Substitutions in an antibody Fv against a plant KHA domain

A tryptophan on a beta strand marks this site on a KHA domain-containing protein from asterids. A proline and a histidine follow it in a loop, leading into a helix that mixes glutamates with valines. All structures and effects described here come from computation, not from experiment.

The target sequence: MMAEKAYKRKCTVYPFHPWDRKDNTKHGVVLWVPHSIEALVESAVEHLKVSMDSFLFLTEDAAKILDVNMICDNQKLYLITESQ

The starting Fv, numbered sequentially along each chain: VH: EVQLVESGGGLVQPGGSLRLSCAASGFDVRRRFIHWVRQAPGKGLEWVASIFSILGSISYADSVKGRFTISADTSKNTAYLQMNSLRAEDTAVYYCARHRLEGSPDPDESLAYWGQGTLVTVSS VL: DIQMTQSPSSLSASVGDRVTITCRASQSIGDYLAWYQQKPGKAPKLLIYSADDLQSGVPSRFSGSRSGTDFTLTISSLQPEDFATYYCQQYYSSVRTFGQGTKVEIK

Predicted complex (target, then binder):
Amino acid sequence: MMAEKAYKRKCTVYPFHPWDRKDNTKHGVVLWVPHSIEALVESAVEHLKVSMDSFLFLTEDAAKILDVNMICDNQKLYLITESQ
Amino acid sequence: EVQLVESGGGLVQPGGSLRLSCAASGFDVRRRFIHWVRQAPGKGLEWVASIFSILGSISYADSVKGRFTISADTSKNTAYLQMNSLRAEDTAVYYCARHRLEGSPDPDESLAYWGQGTLVTVSS
Amino acid sequence: DIQMTQSPSSLSASVGDRVTITCRASQSIGDYLAWYQQKPGKAPKLLIYSADDLQSGVPSRFSGSRSGTDFTLTISSLQPEDFATYYCQQYYSSVRTFGQGTKVEIK
Repeated sequence: MMAEKAYKRKCTVYPFHPWDRKDNTKHGVVLWVPHSIEALVESAVEHLKVSMDSFLFLTEDAAKILDVNMICDNQKLYLITESQ
Repeated sequence: EVQLVESGGGLVQPGGSLRLSCAASGFDVRRRFIHWVRQAPGKGLEWVASIFSILGSISYADSVKGRFTISADTSKNTAYLQMNSLRAEDTAVYYCARHRLEGSPDPDESLAYWGQGTLVTVSS
Repeated sequence: DIQMTQSPSSLSASVGDRVTITCRASQSIGDYLAWYQQKPGKAPKLLIYSADDLQSGVPSRFSGSRSGTDFTLTISSLQPEDFATYYCQQYYSSVRTFGQGTKVEIK
């Protein structure tokens, strides 16, 4: 990555599945995207106050995000548990 | 109030073992990375290991791989460093530390919280 | 591993002096660099994160900057309480590395 790319990306993380049609009055949290998915999980878990064991980020289309480099600026992400 | 308290240091012979503890308060150790950083007498800081329990993410410095094991007991809100096959060069003050997050939604992996350290001396 | 080369190893300065400490990364690390202050017998204290962001409670005389892989910690007007050793640290890699430290002595 070139040094000229100092722009930090933001995302909004919601604590529910993107296709959940129930009342979604729960607010998301706006977070700066760090350089690792683990750091993003750490921040999201803390700021959303979730207590689940296993976490996965989904896009609006329910596609899995495994690498922060795949996150676009201002993207909505949905933090869910894989507990099925 | 966030606090980290190390314990378990002491004098040990080469080839011996010790287990260090990092007792956390003011946050849930499961939900945060915990790092171990050591400092040999009169020397600089050396990162040793990290754990993020939610994802099972563990990393080690090459100097300790195969000899040290980091773990956490979330029911006791405590992280551990099991040190085996100790060598004289492992003599150091061992600190545990946690990432910065206070006052901002900005995730940052710099180490804002540190314990007081516990001394490990490996000597005959 | 990413090497962090810190200079100088030590320096002496008078109260009120401008002090500059540099740190060079062996590869690009973006802005993933922190500066710590450590006084004898104490744990390190975070001063600067993300290359140039001042940690809460740290005096504004401390500042950080980056040019490519070169990073600088500046103390604009040295105070007696700034006698300490200073470390840079990269956190771009999951394997963290520190510079060797710079001891600042006040005359």

Initially, heavy-chain CDR-H1 and CDR-H2 face the target helix, CDR-H3 reaches across Trp32, and the light chain meets His35. Each mutant is built on the baseline, the best design up to that point.

The first mutant has asparagine in place of both heavy-chain Pro105, which packs against target Leu31, and Glu109, which hydrogen-bonds to His35 and touches Ala39. Engineered into the baseline, the pair is predicted to loosen binding greatly. No reliable bound structure emerges, so new contacts cannot be read. Losing proline's rigidity may unsettle CDR-H3, but either substitution could be responsible.

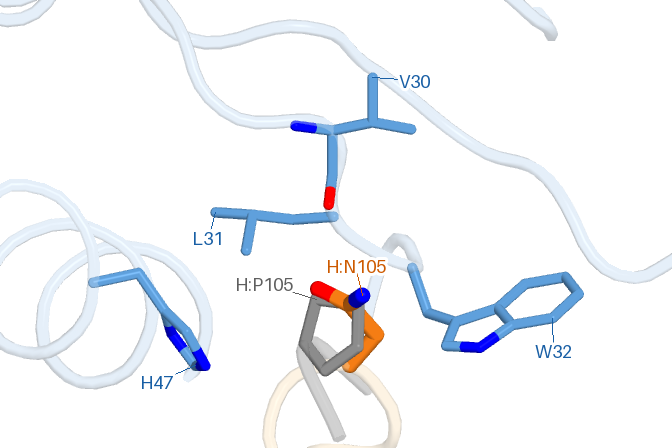
Asparagine in place of heavy-chain Pro105 near target Val30, Leu31, Trp32 and His47, with the old side chain gray, the new one orange and the target blue. Each close-up shows one of several predicted models, with close polar atoms joined by dashes; the text follows the consensus of the predictions, so the two can differ.

Next come asparagine in place of heavy-chain Ser110 and tyrosine in place of light-chain Gly30, neither of which has a steady target contact. Against the target, this mutant is predicted to perform better and becomes the baseline. The new residues make no steady contact either, although heavy-chain Glu109 gains a hydrogen bond to target Ser36. Any benefit seems indirect.

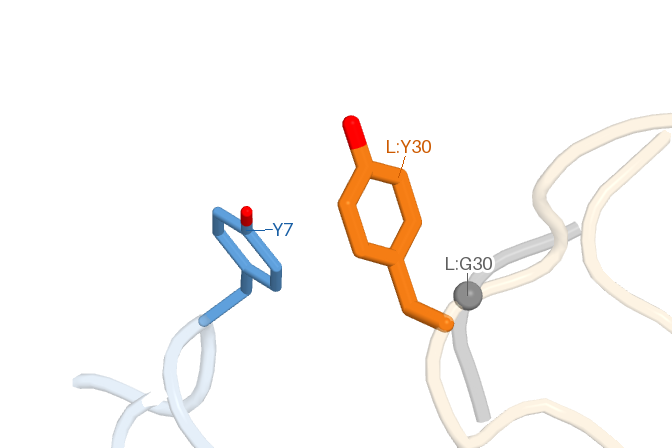
Tyrosine in place of light-chain Gly30, with target Tyr7.

Glutamate goes in place of heavy-chain Ser104, whose backbone bonds to target His47, and valine in place of Pro107, which packs against Trp32, Pro34 and Ser43. The modelled interaction suffers. Glutamate keeps the backbone bond, but valine misses Trp32, so lost ring-against-ring packing is a plausible cause.

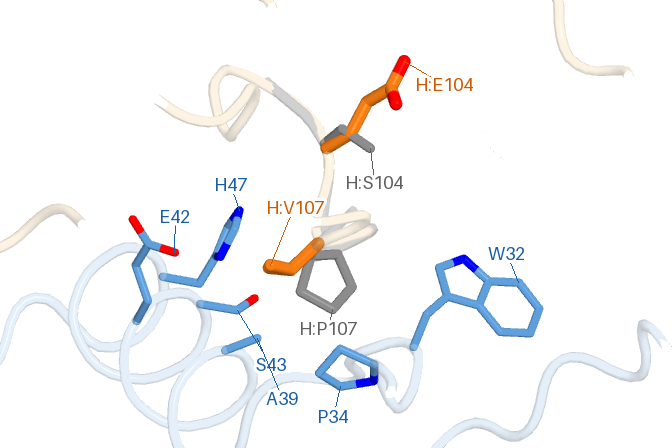
Valine in place of heavy-chain Pro107 and glutamate in place of Ser104, near target Trp32, Pro34, Ser43 and His47.

Another mutant has asparagine in place of heavy-chain Arg30, a salt-bridge partner of target Asp53, and histidine in place of light-chain Tyr92, which packs on His35 and bonds to it through the backbone. It is expected to engage the target about as strongly as the baseline, which stays. The salt bridge and packing disappear while the backbone bond survives, suggesting that neither lost contact matters much.

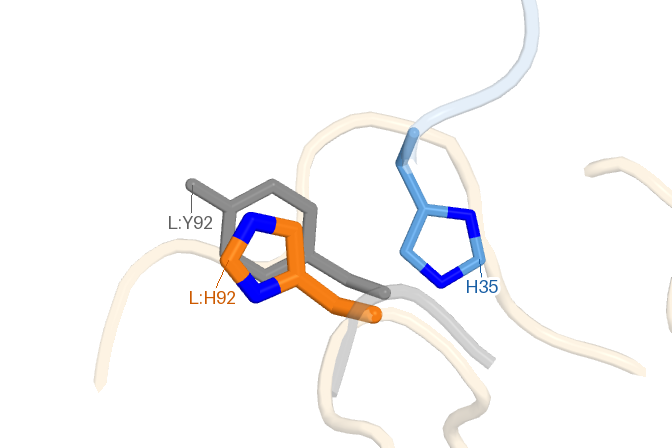
Histidine in place of light-chain Tyr92, with target His35.

Leucine in place of that same light-chain Tyr92 is paired with phenylalanine in place of heavy-chain Pro105, which here touches target Leu31 and shares a backbone hydrogen bond with Trp32. The binder is predicted to bind less readily. Phenylalanine reaches Val29, Leu31 and His47, and leucine packs on His35, but both backbone bonds vanish. Extra hydrophobic contact apparently cannot make up for them.

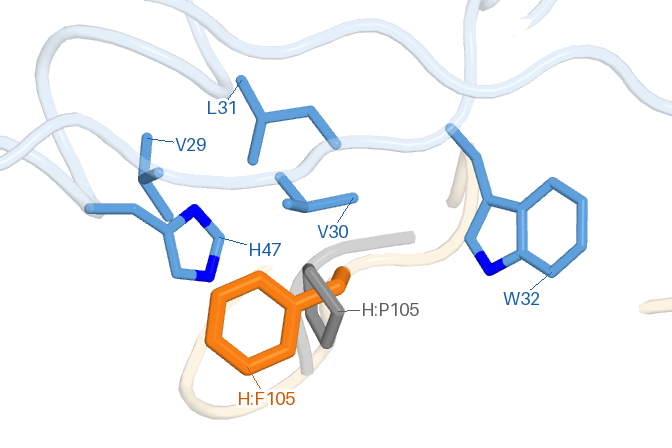
Phenylalanine in place of heavy-chain Pro105, near target Val29, Leu31, Trp32 and His47.

Now tryptophan goes in place of light-chain Tyr92, beside target His35, and leucine in place of heavy-chain Phe52, which covers Glu38, Val41 and Glu42. The computed result is probably a loss in affinity. Tryptophan retains both His35 contacts, whereas leucine reaches only Glu38. This points toward the helix needing a broad ring at heavy-chain position 52.

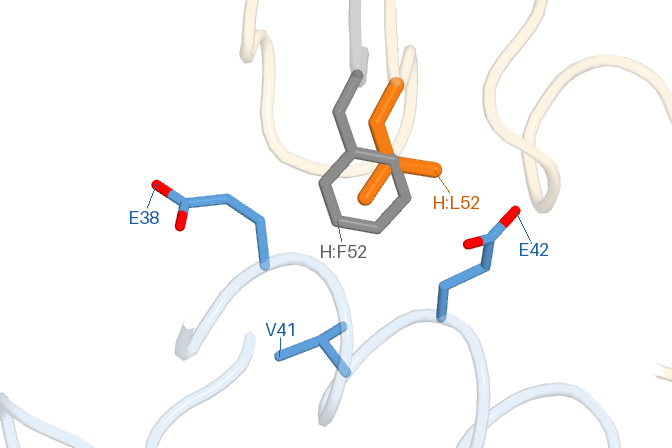
Leucine in place of heavy-chain Phe52, with target Glu38, Val41 and Glu42.

Glycine in place of heavy-chain Leu111 removes a side chain with no steady target contact. This substitution is predicted to tighten binding and joins the baseline. Glycine makes no contact itself, but heavy-chain Glu102 now packs on target Pro34 and bonds to the His35 backbone. Heavy-chain Arg32 moves its salt bridge from Glu46 to Glu42, while His99 loses its bond to Glu42. Glycine probably lets CDR-H3 settle differently.

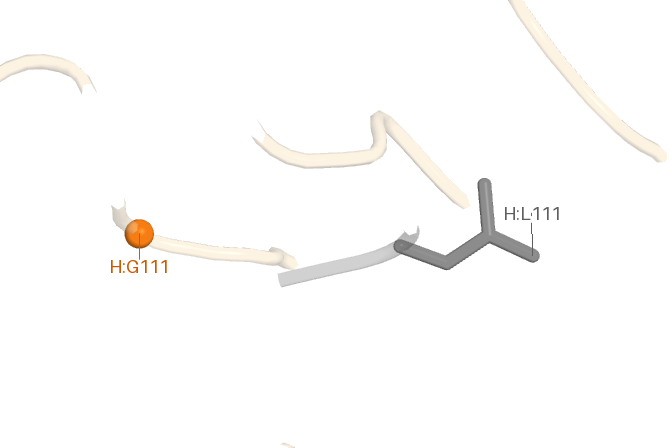
Glycine in place of heavy-chain Leu111, with the old binder laid onto the new pose and no target residue close enough to draw.

The following mutant puts threonine in place of heavy-chain Asn110 and leucine back in place of Gly111, both away from the target. It is predicted to perform worse than the baseline. Neither new residue makes steady contact, yet heavy-chain Arg32 returns to target Glu46 and Glu102 leaves Pro34. This reversal supports the idea that position 111 shapes the loop, though threonine may contribute.

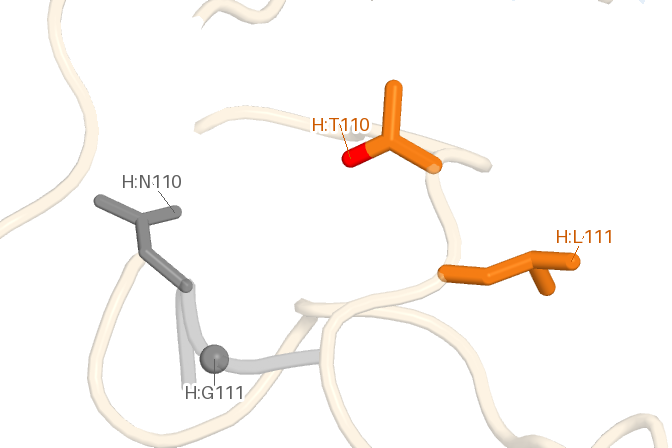
Threonine in place of heavy-chain Asn110 and leucine in place of Gly111, with the old binder laid onto the new pose and no target residue in range.

Leucine in place of heavy-chain Ile54, which touches target Val45 and Phe55 and bonds to the Ser54 backbone, comes with tyrosine in place of light-chain Asp53, which pairs with target Lys8. The predicted interaction benefits, and both are kept. Leucine holds only Val45 in this model, but tyrosine packs on Lys8 and Trp32, while light-chain Asp31 takes up a salt bridge to Lys8. The gain may come from adding aromatic packing while still satisfying the lysine's charge.

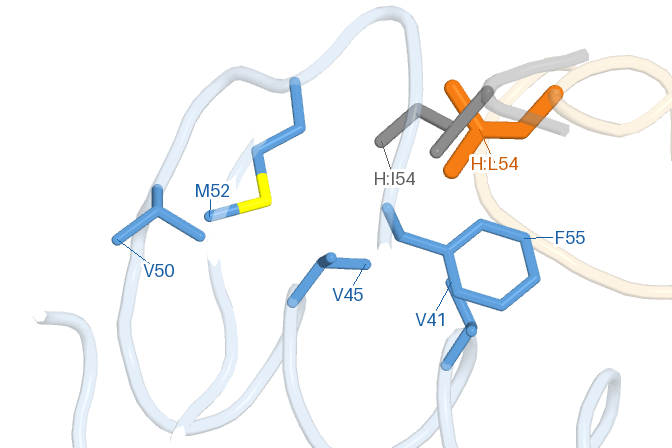
Leucine in place of heavy-chain Ile54, near target Val41, Val45 and Phe55.

Lysine goes in place of heavy-chain Glu109, now without steady contact, and phenylalanine in place of light-chain Tyr32, which packs on target Pro34 and His35 and bonds to the backbone of Val33 and Pro34. This mutant is expected to engage the target more strongly and becomes the baseline. Lysine touches His47. Phenylalanine gives up the hydrogen bonds, keeps the packing and adds Tyr7, which light-chain Tyr30 also reaches. Aromatic packing could explain the gain, as could removing a negative charge near an acidic helix.

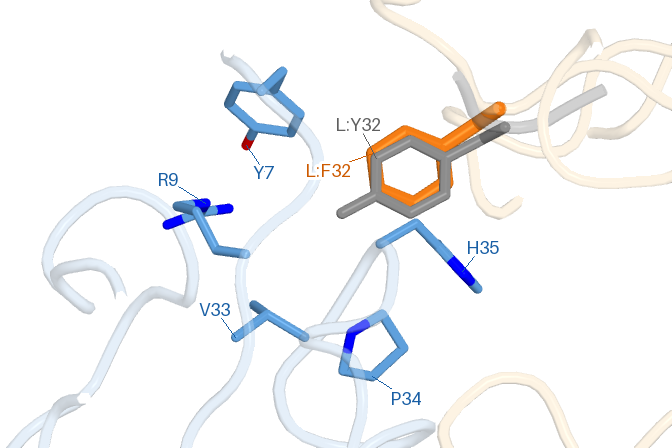
Phenylalanine in place of light-chain Tyr32, near target Tyr7, Val33, Pro34 and His35.

In CDR-H2, lysine goes in place of heavy-chain Leu55, which packs on target Glu38, Val41 and Phe55, and tryptophan in place of Ser57, which grazes Glu38. The binder is predicted to bind far less readily. Lysine keeps only Phe55, tryptophan takes over Glu38 and Val41, and heavy-chain Phe52 loses Glu38. A charge on a hydrophobic patch, crowding by tryptophan, or both may be at fault.

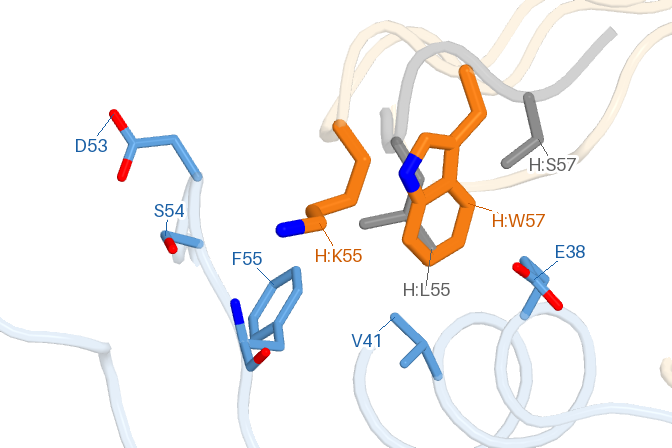
Lysine in place of heavy-chain Leu55 and tryptophan in place of Ser57, near target Glu38, Val41 and Phe55.

Isoleucine in place of heavy-chain Glu102 alters a residue that packs on target Pro34 and His35 and hydrogen-bonds to both the backbone and side chain of His35. The prediction is a probable large loss in affinity, with no trustworthy bound structure. Isoleucine's side chain cannot form hydrogen bonds, so this lone substitution suggests that Glu102 is a polar anchor.

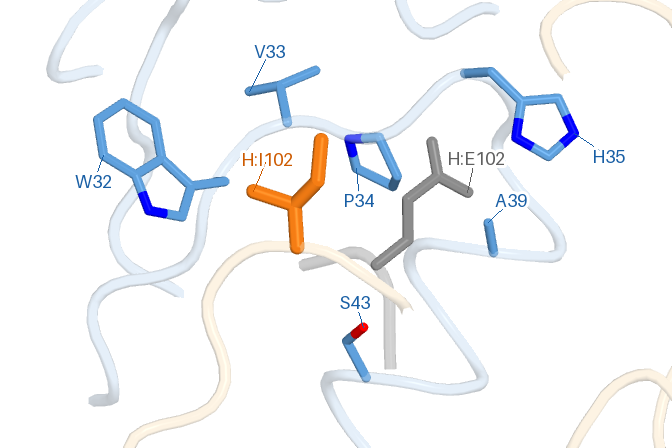
Isoleucine in place of heavy-chain Glu102, with the mutant laid onto the earlier design's pose near target Trp32, Pro34 and His35.

Lysine in place of heavy-chain Arg30, now only brushing target Asp53, accompanies proline in place of Leu101, which lies along Glu42, Ser43 and Glu46. Engineered into the baseline, they are predicted to loosen binding. Lysine brushes Asp53 as before, but proline keeps only Ser43, and heavy-chain Arg31 and Arg32 lose Glu46. Proline is the likelier cause, being short and restricting the backbone.

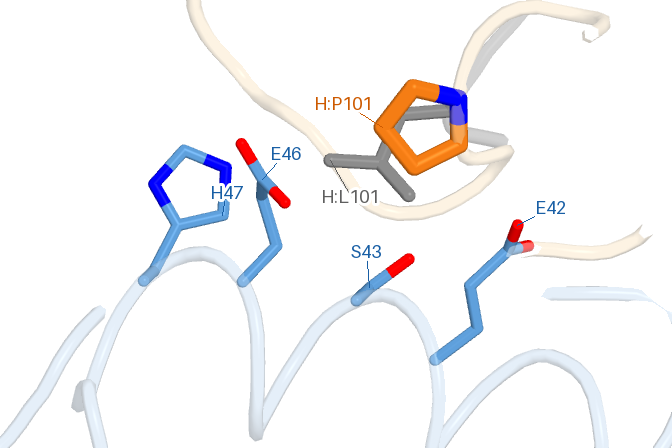
Proline in place of heavy-chain Leu101, with target Glu42, Ser43, Glu46 and His47.

Glycine goes in place of heavy-chain Lys109, which touches target His47, and isoleucine in place of light-chain Tyr30, which touches Tyr7. The mutant is predicted to perform on par with the baseline and is not adopted. Both contacts go, as does that of light-chain Phe32 with Tyr7. These contacts therefore look dispensable, weakening Tyr7 packing as an explanation for the earlier gain.

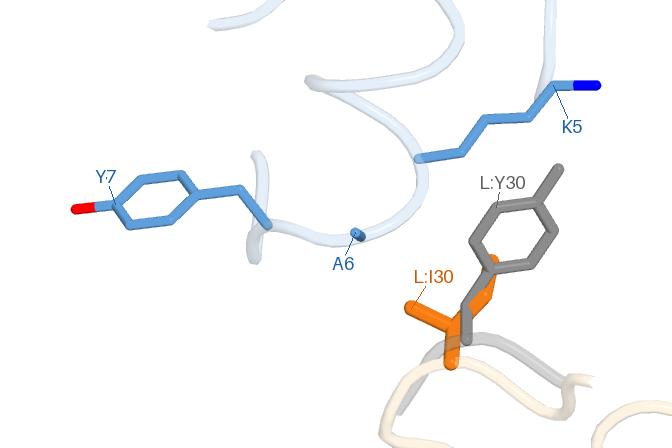
Isoleucine in place of light-chain Tyr30, near target Lys5, Ala6 and Tyr7.

Valine in place of heavy-chain Arg32, which packs on target Glu42 and Glu46 and forms a salt bridge with Glu42, is joined by glutamine in place of Pro105, now lightly touching Val30, Leu31, Trp32 and His47. The modelled interaction suffers. Glutamine bonds to the Val30 backbone, but valine hardly reaches Glu42. Lost charge pairing or a looser CDR-H3 could account for this.

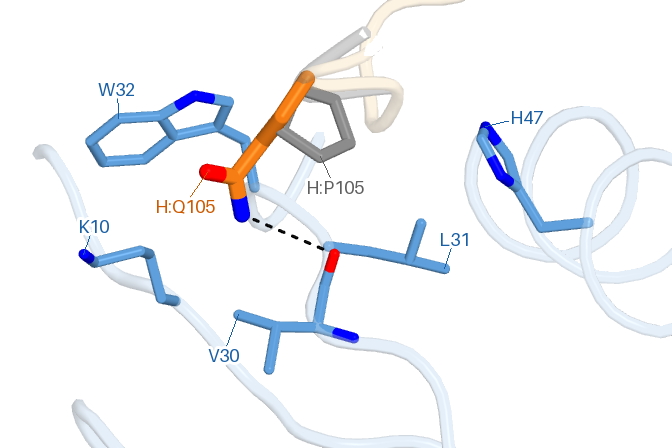
Glutamine in place of heavy-chain Pro105, near target Val30, Leu31, Trp32 and His47.

Tryptophan goes in place of heavy-chain Gly103, whose backbone bonds to target Trp32 and Ser43, and isoleucine in place of light-chain Phe32, which packs on Tyr7, Pro34 and His35. This mutant is expected to engage the target far less strongly. Tryptophan touches Lys8, Trp32 and Pro34 but loses both backbone bonds, and isoleucine keeps only His35. The bulky ring probably prevents the loop's close approach, though the two effects cannot be separated.

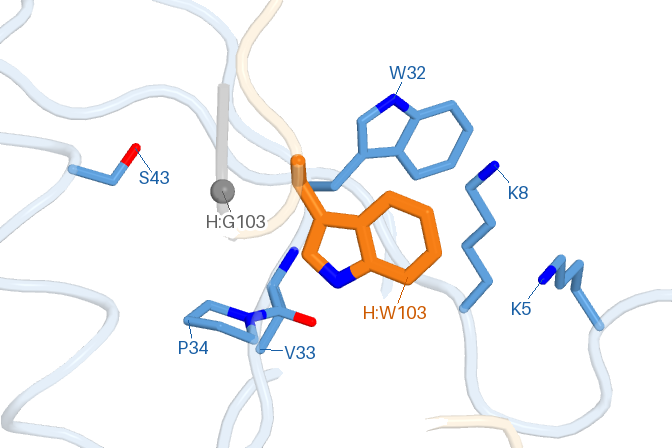
Tryptophan in place of heavy-chain Gly103, near target Lys8, Trp32, Pro34 and Ser43.

The best design overall carries heavy-chain Leu54, Lys109, Asn110 and Gly111 with light-chain Tyr30, Phe32 and Tyr53. It is predicted to bind far better than the starting Fv, with a confidently modelled interface.

Its sequence: VH: EVQLVESGGGLVQPGGSLRLSCAASGFDVRRRFIHWVRQAPGKGLEWVASIFSLLGSISYADSVKGRFTISADTSKNTAYLQMNSLRAEDTAVYYCARHRLEGSPDPDKNGAYWGQGTLVTVSS VL: DIQMTQSPSSLSASVGDRVTITCRASQSIYDFLAWYQQKPGKAPKLLIYSADYLQSGVPSRFSGSRSGTDFTLTISSLQPEDFATYYCQQYYSSVRTFGQGTKVEIK

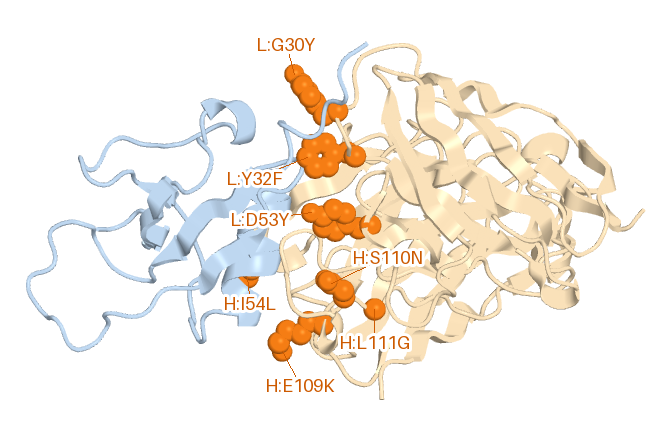
The final complex, with the target pale blue, the binder pale orange and side chains that differ from the start as orange spheres.

For this target, the predictions favor a CDR-H3 that lies close against Trp32, Pro34 and His35, with heavy-chain Glu102 supplying hydrogen bonds, Gly103 leaving room and Gly111 apparently helping the loop settle. On the target helix, they favor positive heavy-chain Arg31 and Arg32 against Glu46 and Glu42, with Leu101 alongside, and hydrophobic Phe52, Leu54 and Leu55 over Val41, Val45 and Phe55. In the light chain, they favor aromatic residues at 32 and 53, facing target Pro34 and Trp32, and aspartates at 31 and 52 around Lys8. Heavy-chain positions 30 and 109 and light-chain position 30 appear more tolerant.

The predictions argue against a hydrophobic replacement for heavy-chain Glu102. Less certainly, since these substitutions came in pairs, they also disfavor bulk at heavy-chain 103, charge at 55 combined with bulk at 57, shorter side chains at 32, 52 and 101, and replacing Pro105 or Pro107.